The target is an NlpC/P60 family protein from Nonomuraea pusilla, possibly a single domain of it. The binding site is a short helix with its flanking loops and neighbouring strands.

Target sequence: MSKRGIPYVWGGTTDRGYDCSGLTLKAYAAAGIELPRTAEEQYNAFTRKIAWDDLKPGDLVFFHGLGHVGMISRPGYMVHAPHTGDVVKEEQLSAWRKDSFVGAVRPDRKGVERWAQIQKQRRAPAPAMPTATL

The binder is a nanobody of 120 residues, numbered sequentially along the chain rather than by an antibody scheme.

Starting sequence: QVQLQESGGGLVQAGGSLRLSCAASGSTSSIFVMGWYRQAPGKEREQVAGIIFGVLTFYADSVKGRFTISRDNDTVYLQMNSLKPEDTAVYYCAANTFDFRRGGRGYEYWGQGTQVTVSS

Predicted starting complex, target first:
Amino acid sequence: MSKRGIPYVWGGTTDRGYDCSGLTLKAYAAAGIELPRTAEEQYNAFTRKIAWDDLKPGDLVFFHGLGHVGMISRPGYMVHAPHTGDVVKEEQLSAWRKDSFVGAVRPDRKGVERWAQIQKQRRAPAPAMPTATL
Amino acid sequence: QVQLQESGGGLVQAGGSLRLSCAASGSTSSIFVMGWYRQAPGKEREQVAGIIFGVLTFYADSVKGRFTISRDNDTVYLQMNSLKPEDTAVYYCAANTFDFRRGGRGYEYWGQGTQVTVSS
Repeated sequence: MSKRGIPYVWGGTTDRGYDCSGLTLKAYAAAGIELPRTAEEQYNAFTRKIAWDDLKPGDLVFFHGLGHVGMISRPGYMVHAPHTGDVVKEEQLSAWRKDSFVGAVRPDRKGVERWAQIQKQRRAPAPAMPTATL
Repeated sequence: QVQLQESGGGLVQAGGSLRLSCAASGSTSSIFVMGWYRQAPGKEREQVAGIIFGVLTFYADSVKGRFTISRDNDTVYLQMNSLKPEDTAVYYCAANTFDFRRGGRGYEYWGQGTQVTVSS
């Protein structure tokens, strides 16, 4: 699908500003939904998991044991930052991606509010910072 | 390096409609989210609507069912129906791009605003 607002870029580089979960965080902050910082936290903040065959635009999709997260941009495609220092790109979801798929979530304001309340009632965990593999 | 210009504001009677436009120029191919905010006199700026990747939309509860955001290329629209005096505000367009050297959680680029006045 042609995407004038979402550039297709192969193999370029950008200055460091965000990793994979930073992209999703910035996108949802613009919608007034403040996601947790890391991919693992973003996955765990929302108890409803979305099946591969039910993915819709806006869903966060996770790969490689929660080491990578992207956001569905249109049917069969995601936008992601594949690796710190790589360009943001839209990628068709292939069999390779399905094979490494861990799960998906559909962020909403109630889920973020529940997560924030849970963190107030706990000692501060020290979550691992996931890294992109592709 | 993105510029946003709002238009379509004005005076309208309660129950009426207006359509706001926001034209983006400059390095627009990297814009992945656009939105509308408003600020009434004496109140804090509040989010009205947004559109991510041209497809995923969200709305403040106060405008759901009355306002519709849409995007066509580098222009975002806000169709405002069934307007109420409470909708009177300056409406601002905002955008984010894939340029991650600009930090922060909020919108990177803002327009100058367009006045909407709804008379009773």

At the start, the nanobody's three binding loops (CDR1, CDR2 and CDR3) and its framework meet the target around helix residues Leu23 to Ala31. Every structure and outcome here is computed, and none has been measured. Each variant is built on and compared with the best design so far, called the reference.

## Variant 1: Phe53Glu and Glu108Tyr

In CDR2, Phe53 rests on target Met71 and Val79, while Glu108 in CDR3 forms a salt bridge with target Lys26. Replacing both greatly reduces predicted binding, and the starting design remains the reference. No reliable pose emerges. Putting a charge against a hydrophobic patch and removing the lysine's partner could each be costly, but their effects cannot be separated.

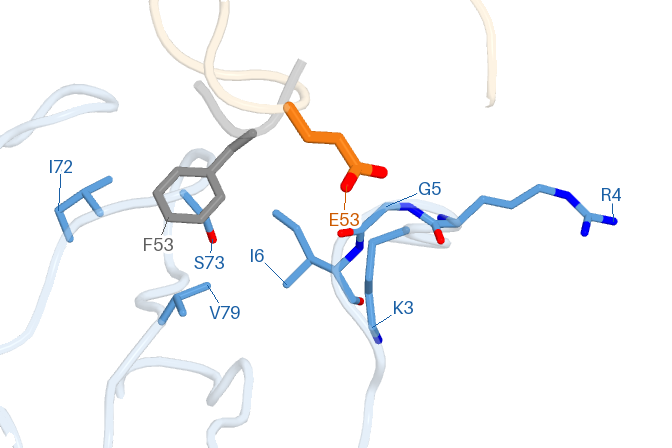
Phe53Glu overlaid on the earlier pose near target Ile72, Ser73 and Val79, with the old side chain gray, the new one orange and target residues blue. In every panel, a dashed line is a polar contact in that particular model; the text goes by what most predictions agree on, which may be fewer bonds.

## Variant 2: Phe98Ser

Phe98 in CDR3 lies against target Leu23 and Val88. With serine here, predicted binding is improved, and this becomes the reference. Ser98 only grazes Val88, but the pose shifts. Binder Asn96 gains a hydrogen bond to the backbone of target Lys26, Phe100 reaches target Ala81, and Phe53 trades target Met71 for Val88. Removing the ring may let the nanobody settle more favorably.

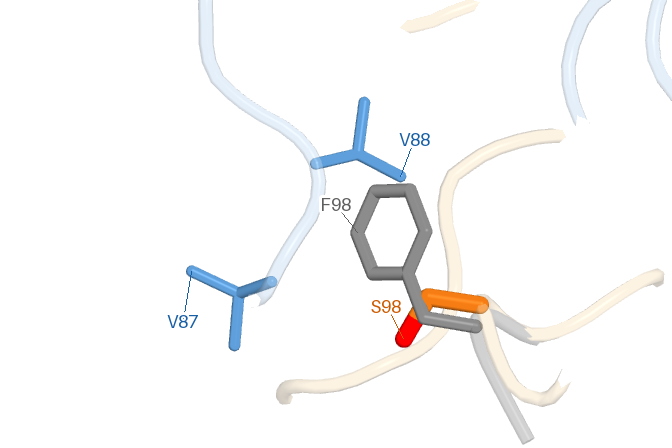
Phe98Ser in the new pose, beside target Val87 and Val88.

## Variant 3: Arg101Trp

Arg101 in CDR3 makes only glancing contact with target Asp15. The tryptophan variant is expected to be a much weaker binder and is dropped. Its placement is uncertain, and the loss of so slight a contact does not explain the result.

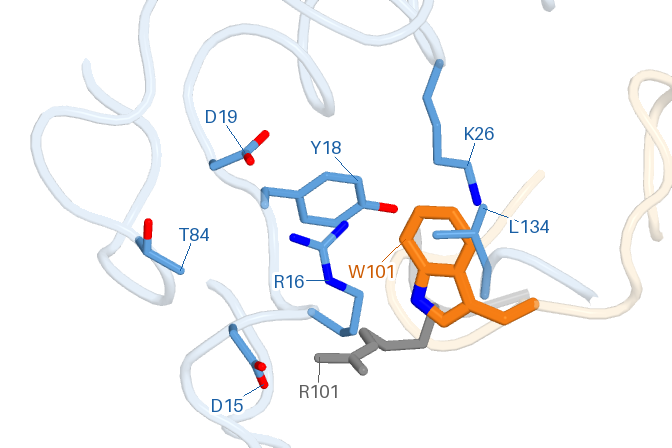
Arg101Trp with target Asp15, Arg16, Tyr18 and Lys26.

## Variant 4: Arg101His and Gly103Asn

Both substitutions lie in CDR3, where Arg101 brushes target Asp15 and Gly103 has no lasting contact. Predicted binding is sharply reduced, so neither is kept. The complex has no dependable arrangement. Glycine allows backbone shapes that other residues find harder to adopt, so the loop may be strained, though neither substitution is tested alone.

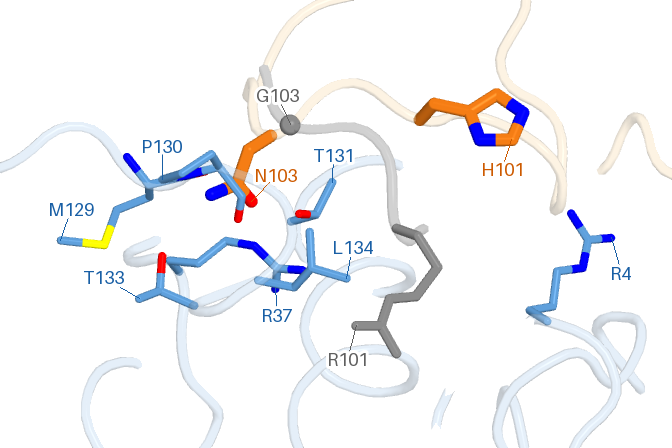
Arg101His and Gly103Asn overlaid on the earlier pose, near target Arg4, Arg37 and Leu134.

## Variant 5: Tyr107Met

Tyr107 in CDR3 sits against target Ala29. Methionine leaves predicted binding essentially unchanged, and the reference stays. Met107 covers the same alanine, while the pose shifts and binder Ile52 loses target Ala30. A flexible hydrophobic chain seems able to do the ring's job.

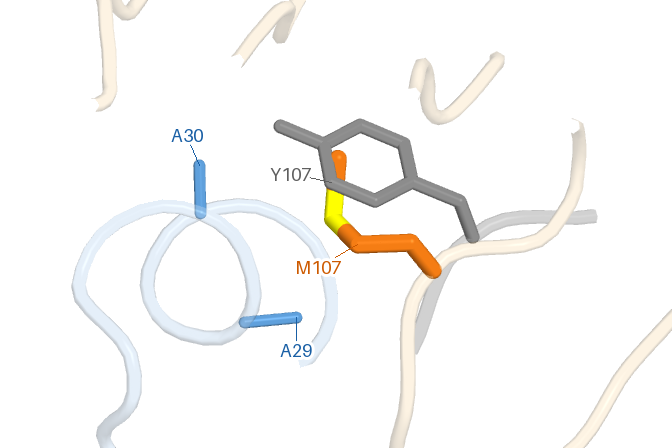
Tyr107Met beside target Ala29 and Ala30.

## Variant 6: Phe58His and Asn96Asp

Phe58 in CDR2 covers target Ala30 and Ala31. Asn96 in CDR3 leans on target Lys26 and hydrogen-bonds to its backbone. This pair is expected to give a weaker binder and is discarded. No convincing pose is found. Histidine is a more polar cover for the alanines, and aspartate lacks the amide group that can donate a hydrogen bond to a backbone carbonyl. Either could matter.

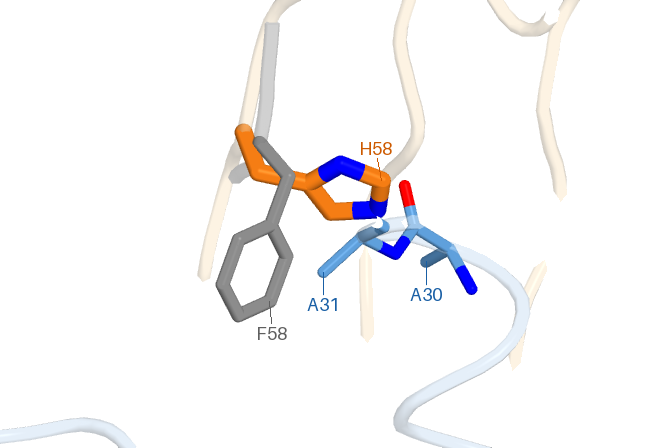
Phe58His overlaid on the earlier pose, beside target Ala30 and Ala31.

## Variant 7: Asn96Glu and Ser98Tyr

Asn96 holds the backbone of target Lys26, and Ser98 lightly touches target Val88. Changing them together reduces predicted binding, leaving the reference in place. The model cannot place this variant with confidence. Glutamate also lacks the donor group, and tyrosine restores bulk where removing it helped, so both are plausible causes.

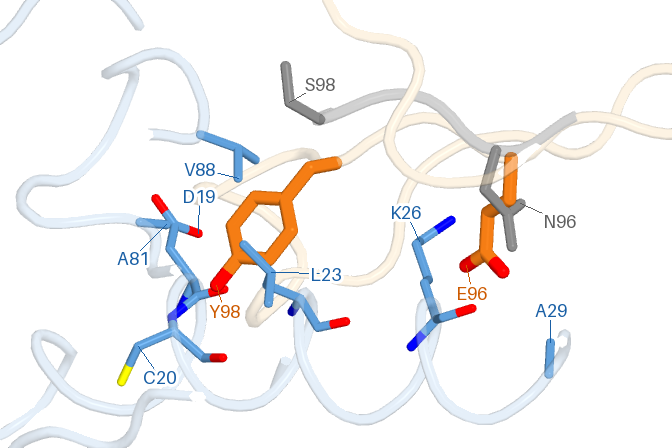
Asn96Glu and Ser98Tyr overlaid on the earlier pose, near target Leu23, Lys26 and Val88.

## Variant 8: Val33Ala and Leu56Ile

Val33 in CDR1 contacts target Ala27, and Leu56 in CDR2 contacts target Pro57 and Met71. The variant is expected to be a stronger binder, and both substitutions are carried forward. In a shifted pose, Ala33 skims target Lys26 and Ala27, Ile56 meets target Ser73, and binder Phe100 loses target Val88. The smaller and differently branched side chains may seat the nanobody better, but the contacts offer no clear explanation.

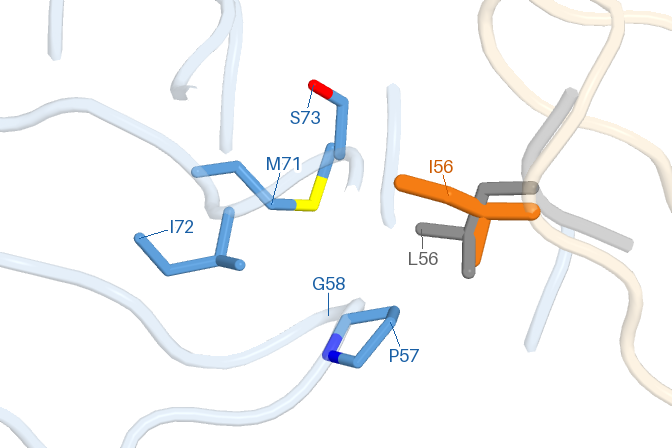
Leu56Ile among target Pro57, Gly58, Met71 and Ser73.

## Variant 9: Arg101Trp and Glu108Asp

Arg101 now has no persistent contact, while Glu108 lies against target Lys26 and pairs with its charge. Predicted binding is improved, making this the reference. Trp101 nestles against target Tyr18, Gly22 and Lys26, and the shorter Asp108 keeps the salt bridge. Binder Gly50 also gains a backbone-to-backbone hydrogen bond with target Ala30. Since the same tryptophan fared badly in variant 3, it may need Asp108 or the pose reached in variant 8.

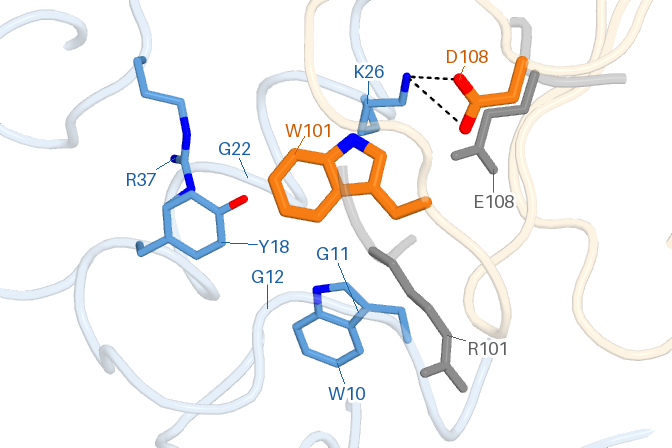
Arg101Trp and Glu108Asp with target Tyr18, Gly22, Lys26 and Arg37.

## Variant 10: Asn96Trp

Asn96 still touches target Lys26 and bonds to its backbone. Tryptophan greatly reduces predicted binding and is not retained. There is no trustworthy pose to inspect, but a large rigid ring probably cannot fit so close to the helix while preserving that bond.

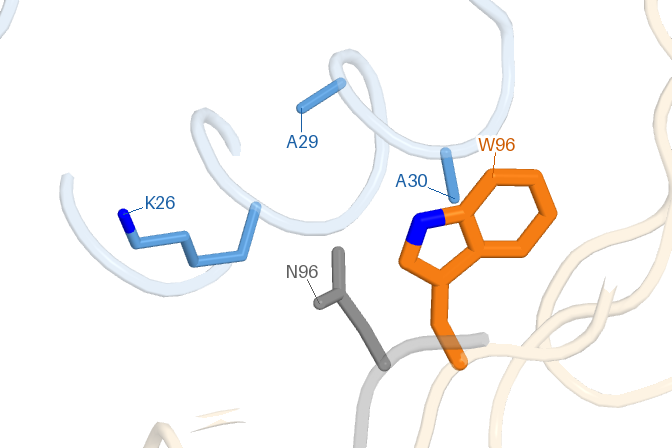
Asn96Trp near target Lys26, Ala29 and Ala30.

## Variant 11: Gly50Tyr

Gly50 in CDR2 hydrogen-bonds to target Ala30, backbone to backbone. With tyrosine, the nanobody is expected to be a far weaker binder, so glycine stays. The binding mode becomes uncertain. Where two backbones approach this closely, there is likely no room for an aromatic side chain.

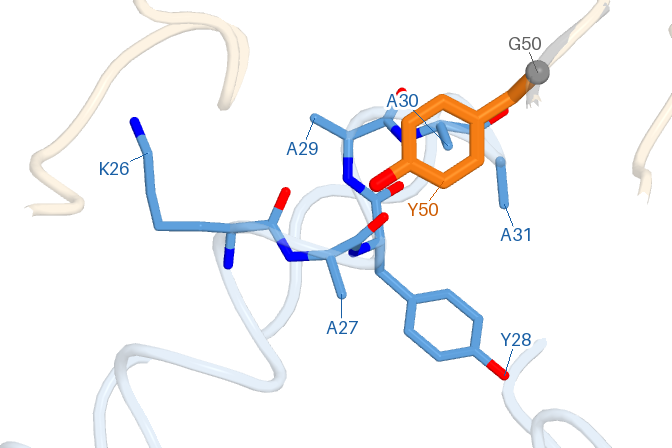
Gly50Tyr overlaid on the earlier pose, beside target Lys26 to Ala31.

## Variant 12: Asn96Arg

This substitution again replaces the asparagine bonded to the backbone of target Lys26. Predicted binding falls steeply, and the reference is unchanged. No pose is well supported. Arginine can donate hydrogen bonds, but it is long and brings positive charge near the lysine. Together, the variants at position 96 suggest a need for a compact, neutral donor.

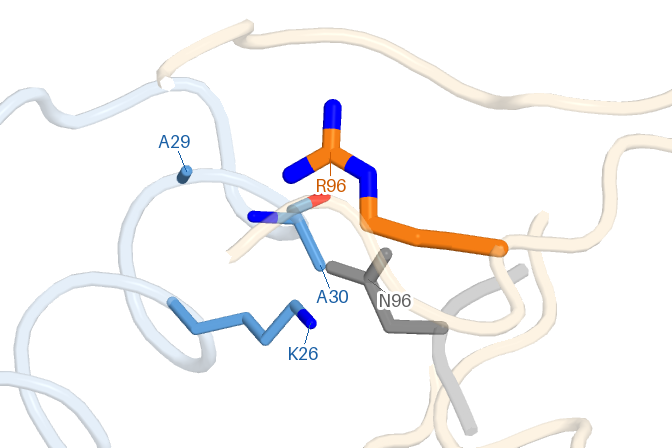
Asn96Arg near target Lys26, Ala29 and Ala30.

## Variant 13: Tyr107Met

In the current reference, Tyr107 spans target Ala29 and Ala30. Methionine improves predicted binding and is carried forward. Met107 keeps both contacts, although binder Gly50 loses its hydrogen bond to target Ala30 and Ile52 loses contact with that residue. These changes do not account for the gain. The substitution was neutral in variant 5, so any benefit of its flexibility seems to depend on the surrounding design.

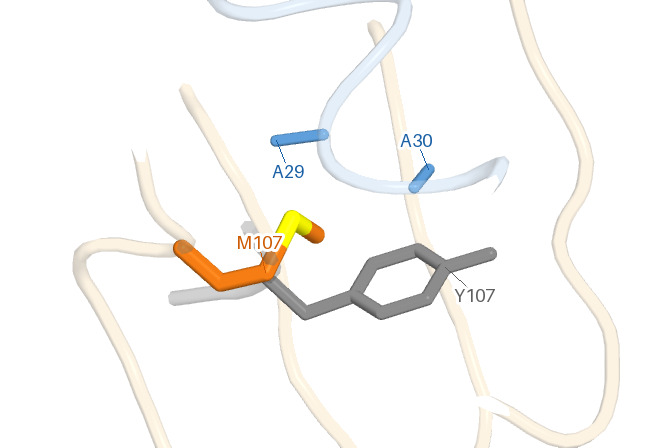
Tyr107Met against target Ala29 and Ala30.

## Variant 14: Ile52Phe and Arg102Tyr

Ile52 in CDR2 rests on target Ala27, and Arg102 in CDR3 has no regular partner. The variant is expected to be a weaker binder and is set aside. Phe52 touches target Tyr28 as well as Ala27, Tyr102 stays unengaged, and binder Ser98 loses target Val88. The larger residue at 52 may disturb the fit, though an indirect effect of Tyr102 is also possible.

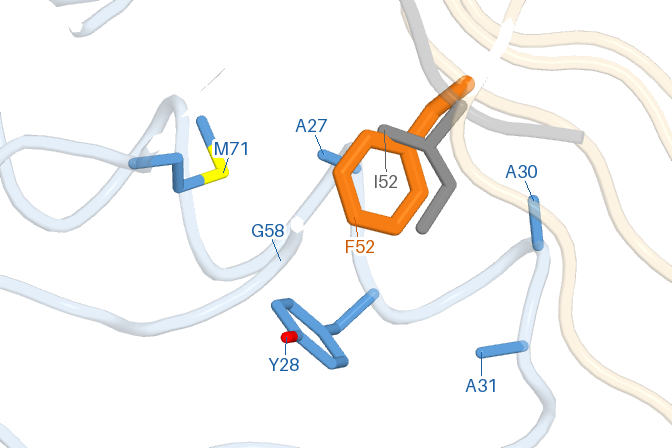
Ile52Phe among target Ala27, Tyr28, Ala31 and Met71.

## Variant 15: Trp101Phe and Arg105Asp

Trp101 contacts target Tyr18, Gly22, Lys26 and Arg37. Arg105, also in CDR3, lies on target Leu25 and hydrogen-bonds to the backbone of target Leu35. Predicted binding is reduced, and neither substitution is kept. Phe101 loses only Arg37, whereas Asp105 gives up the arginine's contacts and sits near the negative charge of target Glu34. Repulsion is a likely contributor, but the smaller ring may share the blame.

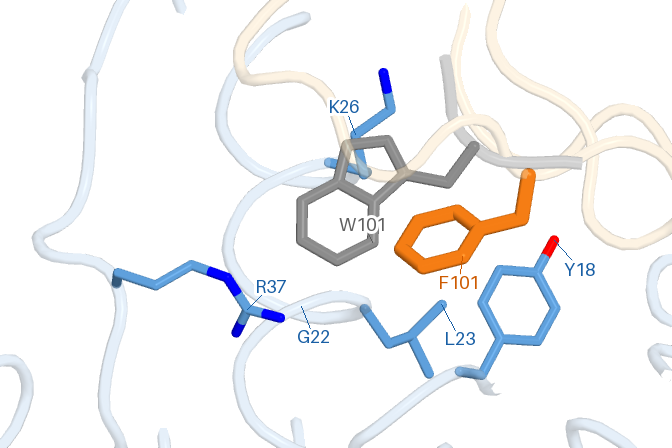
Trp101Phe with target Tyr18, Gly22, Lys26 and Arg37.

## Variant 16: Val55His and Trp101His

Val55 in CDR2 just reaches target Ser73, and Trp101 lies among target Tyr18, Gly22, Lys26 and Arg37. With both histidines, the nanobody is expected to be a stronger binder and becomes the reference. His55 hydrogen-bonds to the backbone of target Ser73. His101 stays on target Tyr18 and bonds to the backbone of target Arg16 and Gly17. Both rings may help by pairing with exposed backbone groups. His101 also appeared in the unsuccessful variant 4, so context probably matters again.

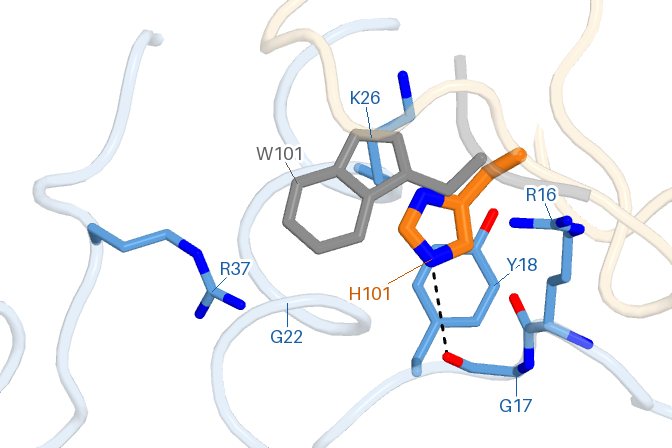
Trp101His with target Arg16, Gly17 and Tyr18.

## What the target wants from a binder

Variant 16 is the best design overall, with a confidently modelled interface and predicted binding far above that of the start. It carries Val33Ala, Val55His, Leu56Ile, Phe98Ser, Arg101His, Tyr107Met and Glu108Asp.

Final sequence: QVQLQESGGGLVQAGGSLRLSCAASGSTSSIFAMGWYRQAPGKEREQVAGIIFGHITFYADSVKGRFTISRDNDTVYLQMNSLKPEDTAVYYCAANTSDFHRGGRGMDYWGQGTQVTVSS

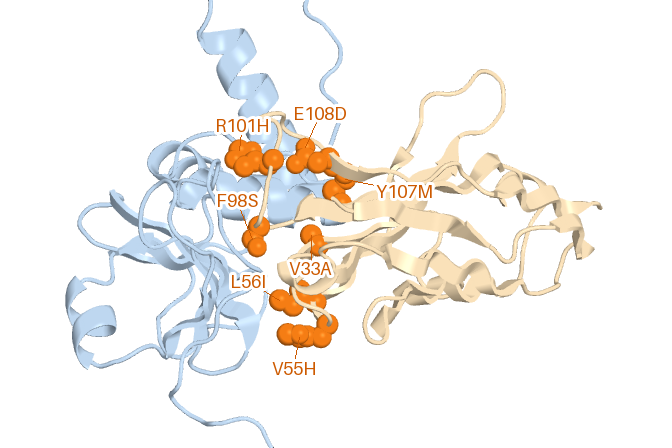
The final complex, with the target pale blue, the binder pale orange and side chains that differ from the start as orange spheres.

The predictions favor a binder organized around target Lys26. Binder Asn96 bonds to its backbone, an acidic residue at 108 pairs with its charge, and the backbones of binder Gly104 and Gly106 add hydrogen bonds.

They also favor hydrophobic cover for the alanine-rich helix, supplied by binder Phe32, Ile52, Phe58 and Met107, with Phe53 on target Met71 and Val79. Around this core, polar side chains meet the target's backbone: framework Tyr37 and Gln47 at target Ala29 and Ala30, His55 at target Ser73, and His101 at target Arg16 and Gly17. Binder Arg105 forms a salt bridge with target Glu34. Several of these roles rest on modelled contacts or paired substitutions rather than isolated tests.

The predictions argue most clearly against bulk at binder positions 50, 96 and 98, and more tentatively against negative charge at 53, 96 and 105. At positions 101 and 107, the preferred side chain appears to depend on the rest of the interface, so a substitution is worth retesting once its surroundings change.